# Mutating a minibinder against a Thermovirga cupin

The target is the Cupin 2 conserved barrel domain protein from Thermovirga.

Target sequence: MKKGNFYLMPEGEKGQEIIEKLLENQAMWIERITSFGSKTPEGVWYDQDTDEWVLLVKGRAQLEFEDGFLLDLNEGDWVFIPAGERHRVTYTSFDPSCLWLAIHMKKPGERP

Starting binder sequence: NDFFDHLNRDEFLVFLPAVAAQLFIDYGNPELAERMLREVEEDAPELESAEARRIFGSIARDLRAQLRALRRRKAAEAQ

All structures and binding outcomes here are computed predictions, with no experimental measurements behind them.

## 1. Asn8→Lys, Phe24→Trp, Tyr27→Val

The binder's Asn8, in a loop, has no steady target contact. In helix 1, Phe24 rests on target Leu55 and Val57, and Tyr27 on target Tyr7. These mutations probably make little difference to predicted binding, so the starting design remains the parent. Trp24 keeps its partners and reaches target Gly76, Val27 still meets Tyr7, and Lys8 stays free. The patch seems to tolerate this reshuffling of hydrophobic bulk.

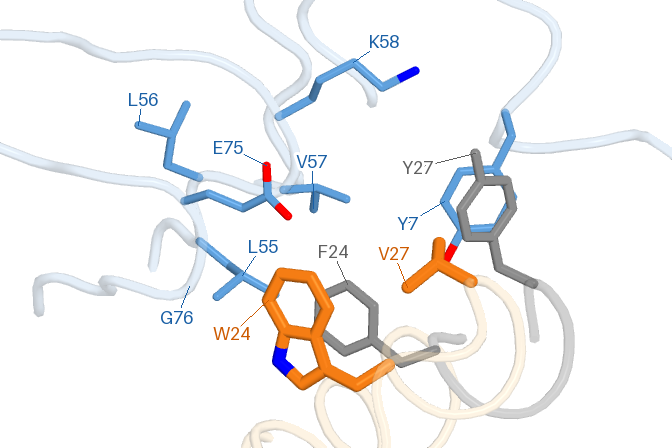
Phe24→Trp and Tyr27→Val, with old side chains gray, new ones orange, and target residues including Tyr7, Leu55 and Val57 blue. Here and below, any dashes link polar atoms that lie close in one sampled model; the text follows the consensus of the predictions, so the two can differ.

## 2. Asn8→Gly, Glu11→Phe

Neither Asn8 nor Glu11, in helix 1, holds a lasting contact with the target. Once these mutations are introduced, the design becomes a weaker binder in the prediction, and the parent stays. The variant cannot be placed reliably, and the old contacts do not explain why.

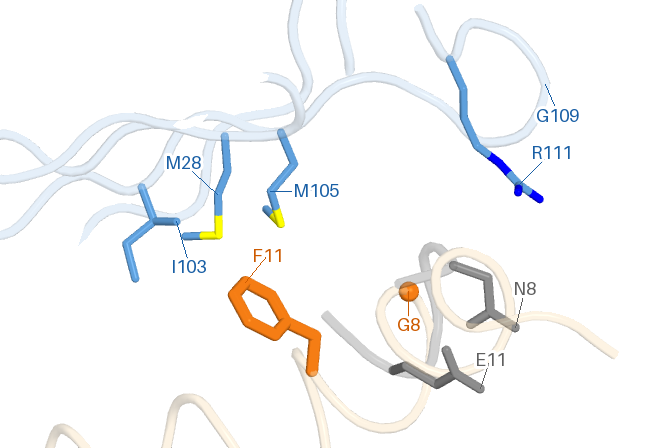
Glu11→Phe and Asn8→Gly, shown with target Met28, Ile103 and Met105.

## 3. Arg9→Trp, Pro17→Val

In helix 1, Arg9 forms a salt bridge with target Asp51 and leans on Phe80, while Pro17 lies against target Trp53. With both replaced, the binder is expected to grip more loosely than the parent, which is kept. No dependable pose emerges. Tryptophan cannot form the salt bridge, but its bulk or the loss of proline's backbone constraint could also be responsible.

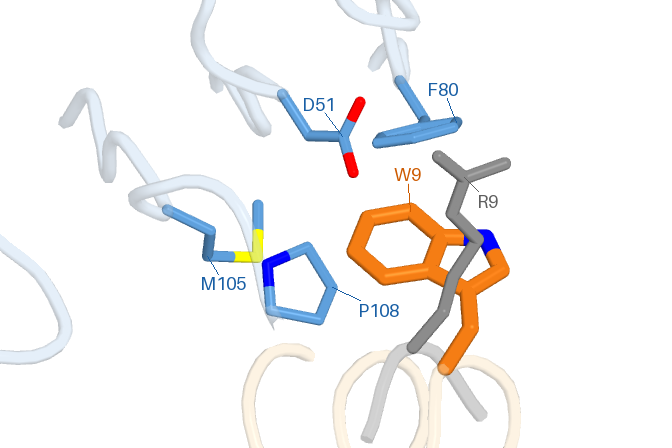
Arg9→Trp, shown with target Asp51, Phe80 and Met105.

## 4. Leu7→Asp, Glu11→Leu

Consider the binder's loop residue Leu7 and helical Glu11, neither steadily touching the target. Mutating them hurts predicted binding, and the parent stands. The variant's placement is uncertain, so contacts offer no explanation. Both variants that make position 11 hydrophobic fare worse, although neither changes it alone.

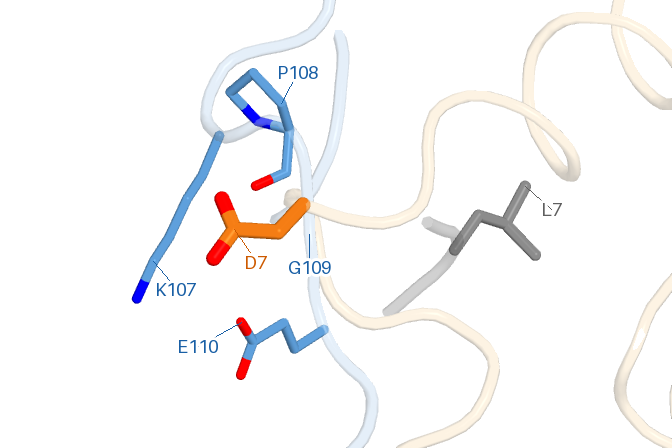
Leu7→Asp, overlaid on the parent's pose, with target Lys107, Pro108 and Glu110.

## 5. Leu13→Phe, Leu23→Val

Along helix 1, Leu13 touches target Phe80, and Leu23 touches target Phe6 and Tyr7. These mutations make the design bind far better in the model, and it becomes the parent.

Phe13 stays on Phe80, where an aromatic ring may offer a broader packing surface. Val23 meets target Phe6 and Val57, and backbone hydrogen bonds now link binder positions 23 and 27 to target Tyr7. The helix may be seated better, but the credit cannot be divided between the mutations.

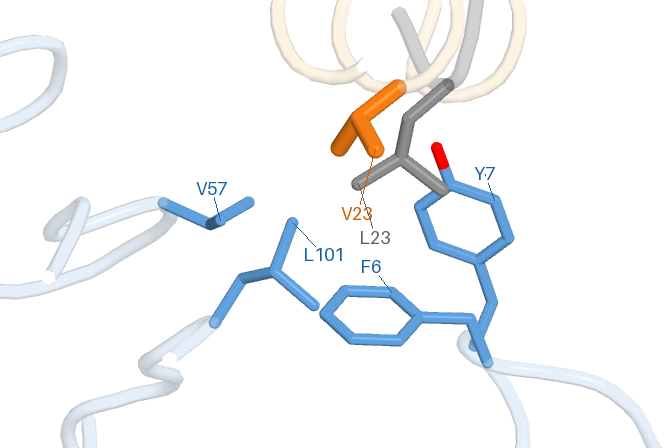
Leu23→Val, shown with target Phe6, Tyr7 and Val57.

## 6. Leu7→His, Phe15→Thr

The binder's Leu7 now grazes target Ala27 and Met28, and Phe15, in helix 1, sits on Met28. The thing to know about this pair is that it greatly weakens the predicted interaction, so it is dropped. The model finds no convincing pose. Both replacements are more polar, and they plausibly cover the greasy methionine poorly.

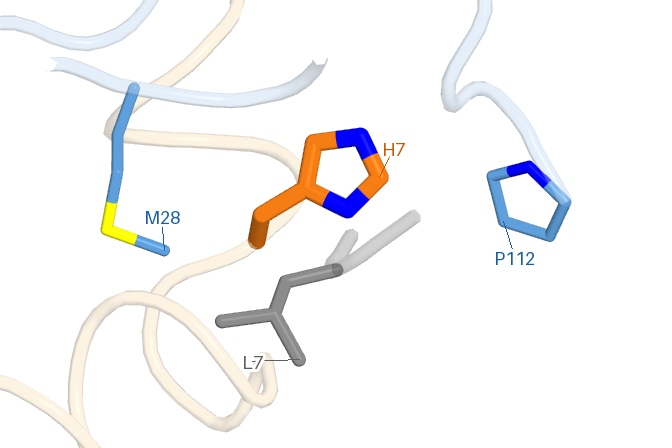
Leu7→His, overlaid on the parent's pose, with target Met28 and Pro112.

## 7. Asp5→Leu, Tyr27→Trp

The binder's loop residue Asp5 hydrogen-bonds to target Asn25 and touches Gln26. Tyr27 lies against target Tyr7, with a backbone hydrogen bond between them. These mutations probably impair modelled binding severely, and the parent is retained. The variant has no trustworthy pose. Leucine's side chain cannot hydrogen-bond, and tryptophan may crowd its site; either could contribute.

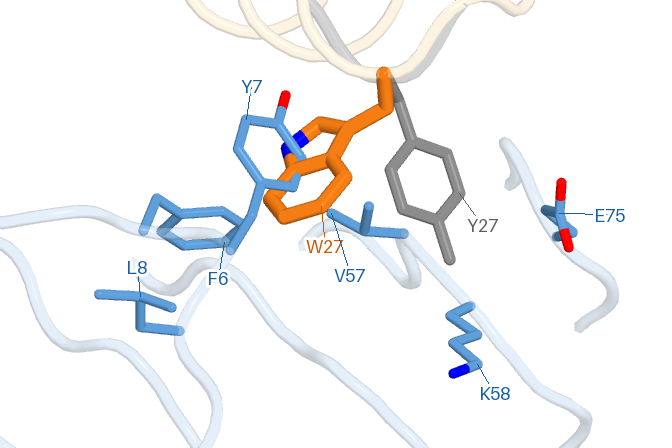
Tyr27→Trp, overlaid on the parent's pose, with target Tyr7, Val57 and Glu75.

## 8. Phe4→Trp, Tyr27→Lys

Phe4, in the binder's opening loop, has a backbone hydrogen bond with target Asn25, while Tyr27 contacts target Tyr7. Once these mutations are introduced, the design is predicted to be a much tighter binder, and it becomes the parent.

Trp4 keeps the Asn25 bond. Lys27 leaves Tyr7, lays its chain on target Val57 and forms a salt bridge with Glu75, which suits a hydrophobic surface bordered by an acid. Binder Asp26 now hydrogen-bonds to Tyr7, and Asp5 trades its Asn25 bond for a backbone pairing with target Ala27. Any of these shifts may help.

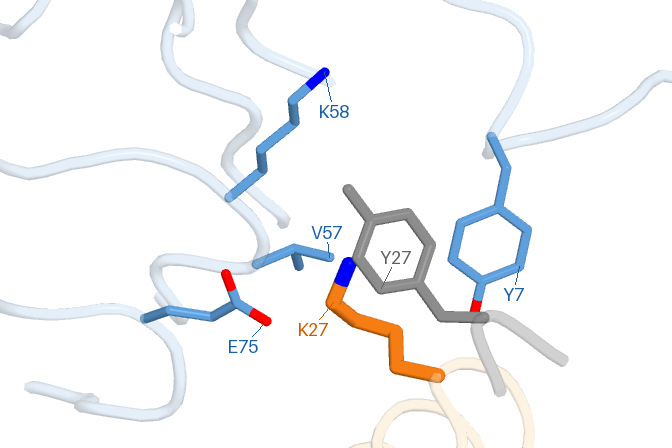
Tyr27→Lys, shown with target Tyr7, Val57 and Glu75.

## 9. Val23→Leu, Lys27→Tyr

Val23 now rests on target Leu55 and Val57, and Lys27 pairs with target Glu75. With the starting residues restored at both positions, the binder is expected to grip far more loosely, so the parent stays. Leu23 turns toward target Phe6 and Leu101, and Tyr27 meets target Tyr7 and Lys58. The salt bridge and Asp26's hydrogen bond disappear, which may account for part of the drop.

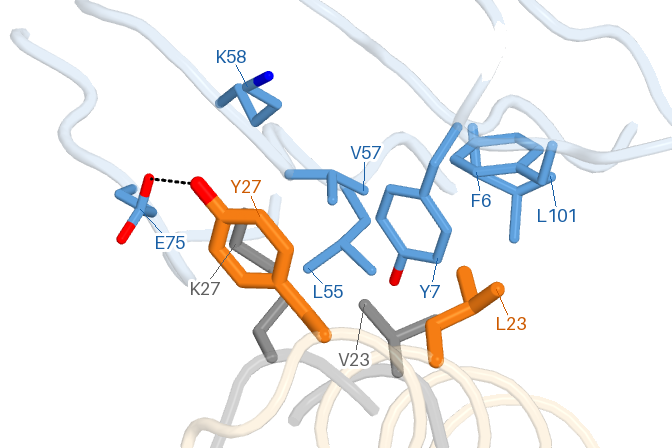
Val23→Leu and Lys27→Tyr, shown with target Phe6, Tyr7, Val57 and Glu75.

## 10. Leu7→Phe, Leu16→Thr

Take the binder's Leu7, which brushes target Ala27 and Met28, and Leu16, which sits in helix 1 against target Trp53, Ile103 and Met105. Changing them hurts predicted binding, and neither mutation is kept. Phe7 settles on Met28, but Thr16 no longer reaches Met105, and binder Phe12 shifts toward Trp53 and Ile103. A hydroxyl may be unwelcome on this nonpolar surface.

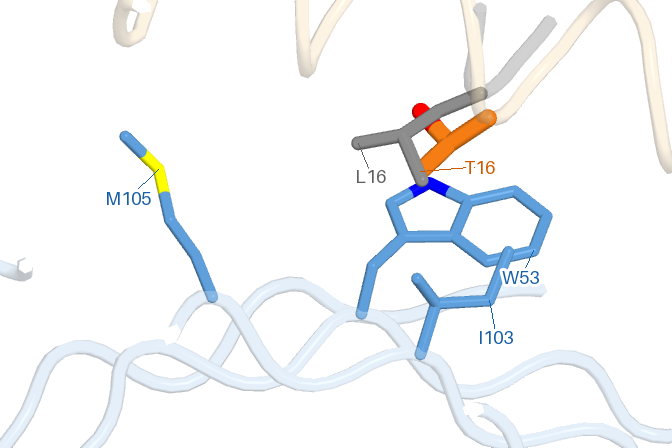
Leu16→Thr, shown with target Trp53, Ile103 and Met105.

## 11. Trp4→Met, Leu16→Lys

Trp4 has its backbone hydrogen bond with target Asn25, and Leu16 covers target Trp53, Ile103 and Met105. This pair makes the design bind far worse in the model, and the parent continues. No credible pose is found. Burying a charge among hydrophobic residues is a likely cost, though Met4 may contribute.

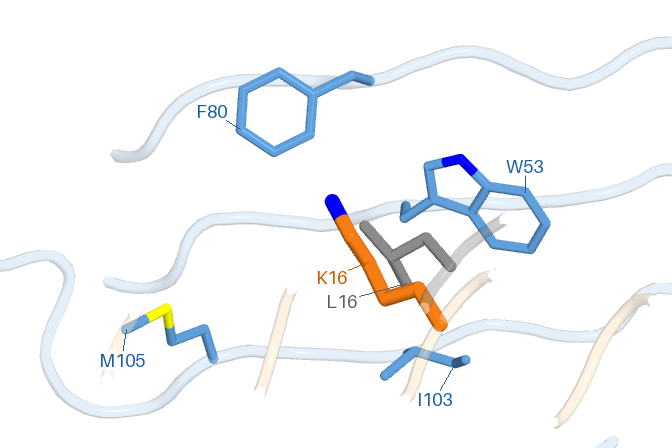
Leu16→Lys, shown with target Trp53, Phe80, Ile103 and Met105.

## 12. Phe12→Tyr, Val23→Leu

In helix 1, Phe12 contacts target Ala27, Met28 and Met105, while Val23 contacts target Leu55 and Val57. The main point is that these mutations sharply weaken the predicted interaction, so they are discarded. Tyr12 loses Ala27, Leu23 moves to target Phe6 and Tyr7, and binder Asp5 loses its bonds to the backbone of target Gln26 and Ala27. The added hydroxyl may disturb that end of the interface, but its effect is not isolated.

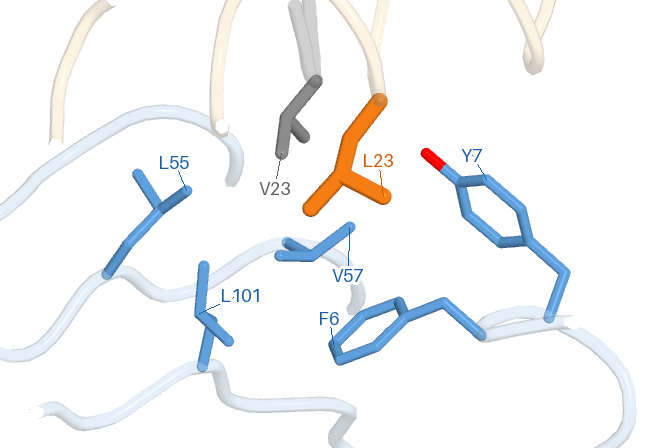
Val23→Leu, shown with target Phe6, Tyr7, Leu55 and Val57.

## 13. Asp26→Tyr, Lys27→Arg, Leu32→Ser

Asp26 hydrogen-bonds to target Tyr7, Lys27 pairs with target Glu75, and Leu32, in helix 2, skims target Gly76. Together the mutations probably impair modelled binding badly, and the parent is unchanged. Arg27 preserves the salt bridge, but Tyr26 touches Tyr7 without the hydrogen bond, and Ser32 has no steady contact. The salt bridge evidently cannot secure the interface alone.

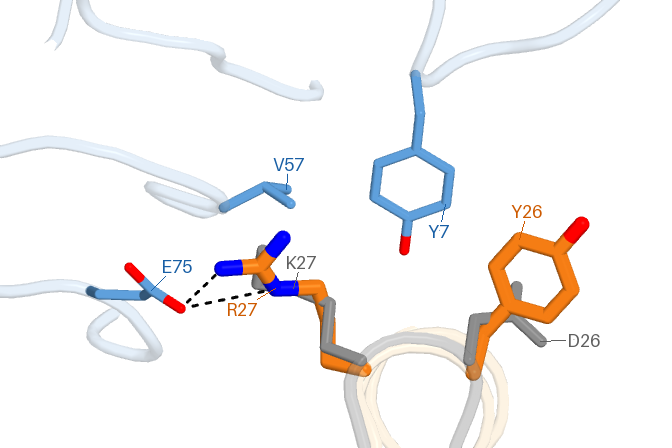
Lys27→Arg and Asp26→Tyr, shown with target Tyr7, Val57 and Glu75.

## 14. Leu16→Ala, Val23→Leu, Met36→Phe

Leu16 covers target Trp53, Ile103 and Met105, and Val23 sits on target Leu55 and Val57. Met36, in helix 2, only just reaches target Trp78. Once these mutations are introduced, the design becomes a tighter binder by prediction and takes over as parent.

Phe36 spans target Trp53, Leu55 and Trp78. Ala16 keeps only Trp53, while binder Phe12 moves onto Trp53 and Ile103. Leu23 meets target Phe6 and Leu101 and makes a backbone hydrogen bond with Tyr7. The small alanine may leave room for the aromatic rings. Val23→Leu also appears in variants 9 and 12, so its value may depend on its companions.

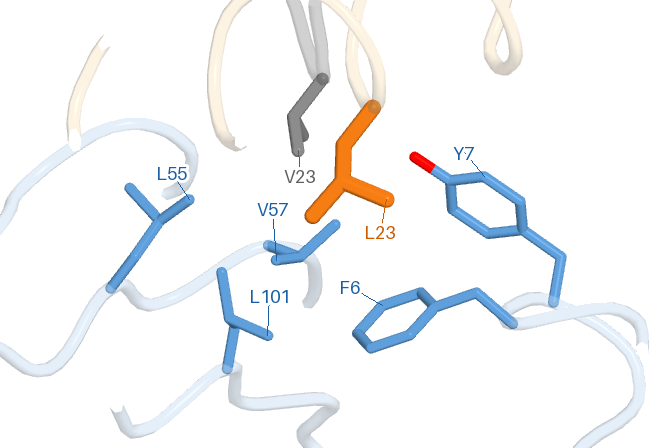
Val23→Leu, shown with target Phe6, Tyr7, Leu55 and Leu101.

## 15. Arg9→Leu, Lys27→Arg

Arg9 forms a salt bridge with target Asp51, and Lys27 with target Glu75. With these mutations made, the binder is expected to grip about as tightly as the parent, which is kept. Leu9 only brushes the target around Phe80 and Met105. Arg27 leaves Glu75 and lies on target Tyr7 and the like-charged Lys58. The salt bridges thus appear dispensable here, perhaps because hydrophobic packing carries the interface.

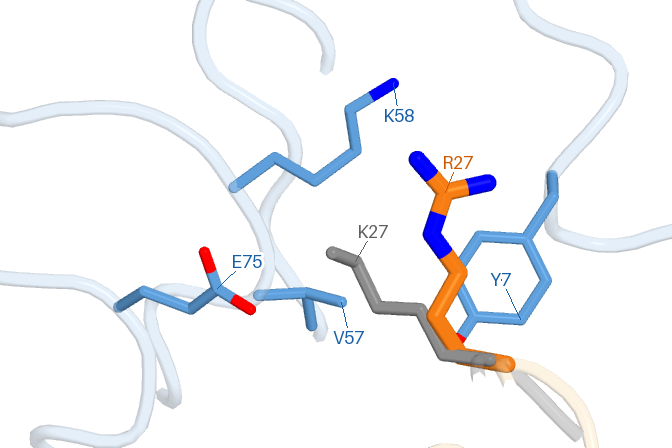
Lys27→Arg, shown with target Tyr7, Lys58 and Glu75.

## 16. Arg9→Ala, Leu23→Glu

Now consider Arg9, which touches target Asp51 and Met105, and Leu23, which lies on target Phe6 and Leu101. Replacing them hurts predicted binding greatly, and the parent stays. Ala9 scarcely reaches Met105, and Glu23 keeps Phe6 and the Tyr7 backbone bond but loses Leu101. Since variant 15 tolerates losing Arg9, a carboxylate in the hydrophobic patch is the likelier cause.

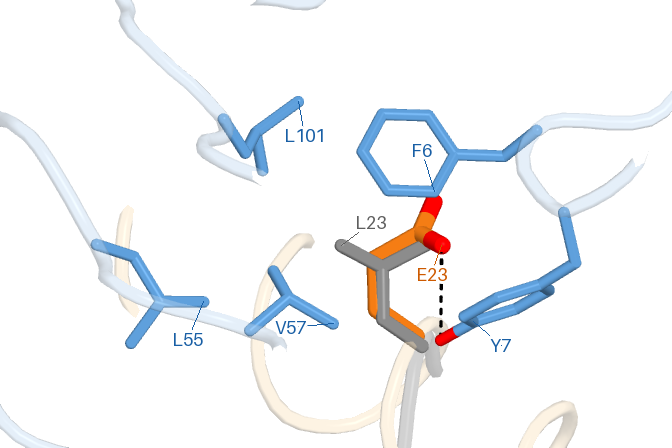
Leu23→Glu, shown with target Phe6, Tyr7 and Leu101.

## What the target wants

The best design is variant 14, predicted to bind far better than the starting design and with a confidently modelled interface. It carries Phe4→Trp, Leu13→Phe, Leu16→Ala, Tyr27→Lys and Met36→Phe, with position 23 back at leucine.

Final binder sequence: NDFWDHLNRDEFFVFAPAVAAQLFIDKGNPELAERFLREVEEDAPELESAEARRIFGSIARDLRAQLRALRRRKAAEAQ

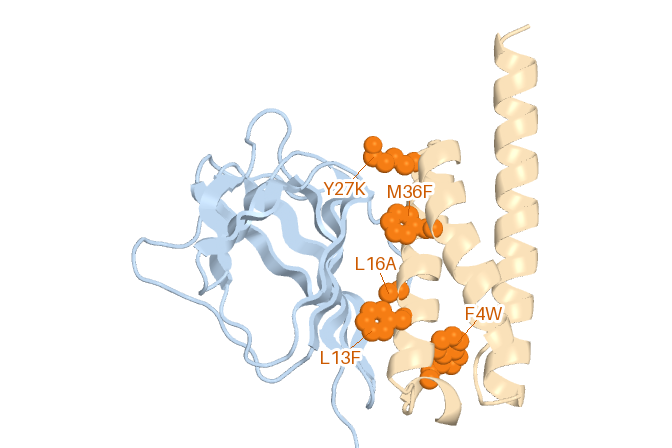
The final complex, with the target pale blue, the binder pale orange and side chains that differ from the start as orange spheres.

The predictions favor broad hydrophobic coverage of the target's strands. Binder Phe12, Phe13 and Phe36 gather around target Trp53, extending to Met105, Phe80 and Trp78 respectively, with a small alanine at 16 in this arrangement. Phe15 covers target Met28, Ile30 and Ile103. Position 23 suits valine or leucine, depending on context, and an aromatic residue at 24 covers target Leu55 and Val57.

At the edges, the predictions favor Trp4 and Asp5 along target residues 25 to 27, Leu7 by target Met28, and Leu32 by target Gly76. Arg9 and Lys27 match target Asp51 and Glu75, though these charge pairs look secondary to packing.

They disfavor charge at binder positions 16 and 23, more polar replacements at 7, 12, 15 and 16, and hydrophobic replacements at 5 and 11. Every variant combines mutations, so each of these preferences is an inference.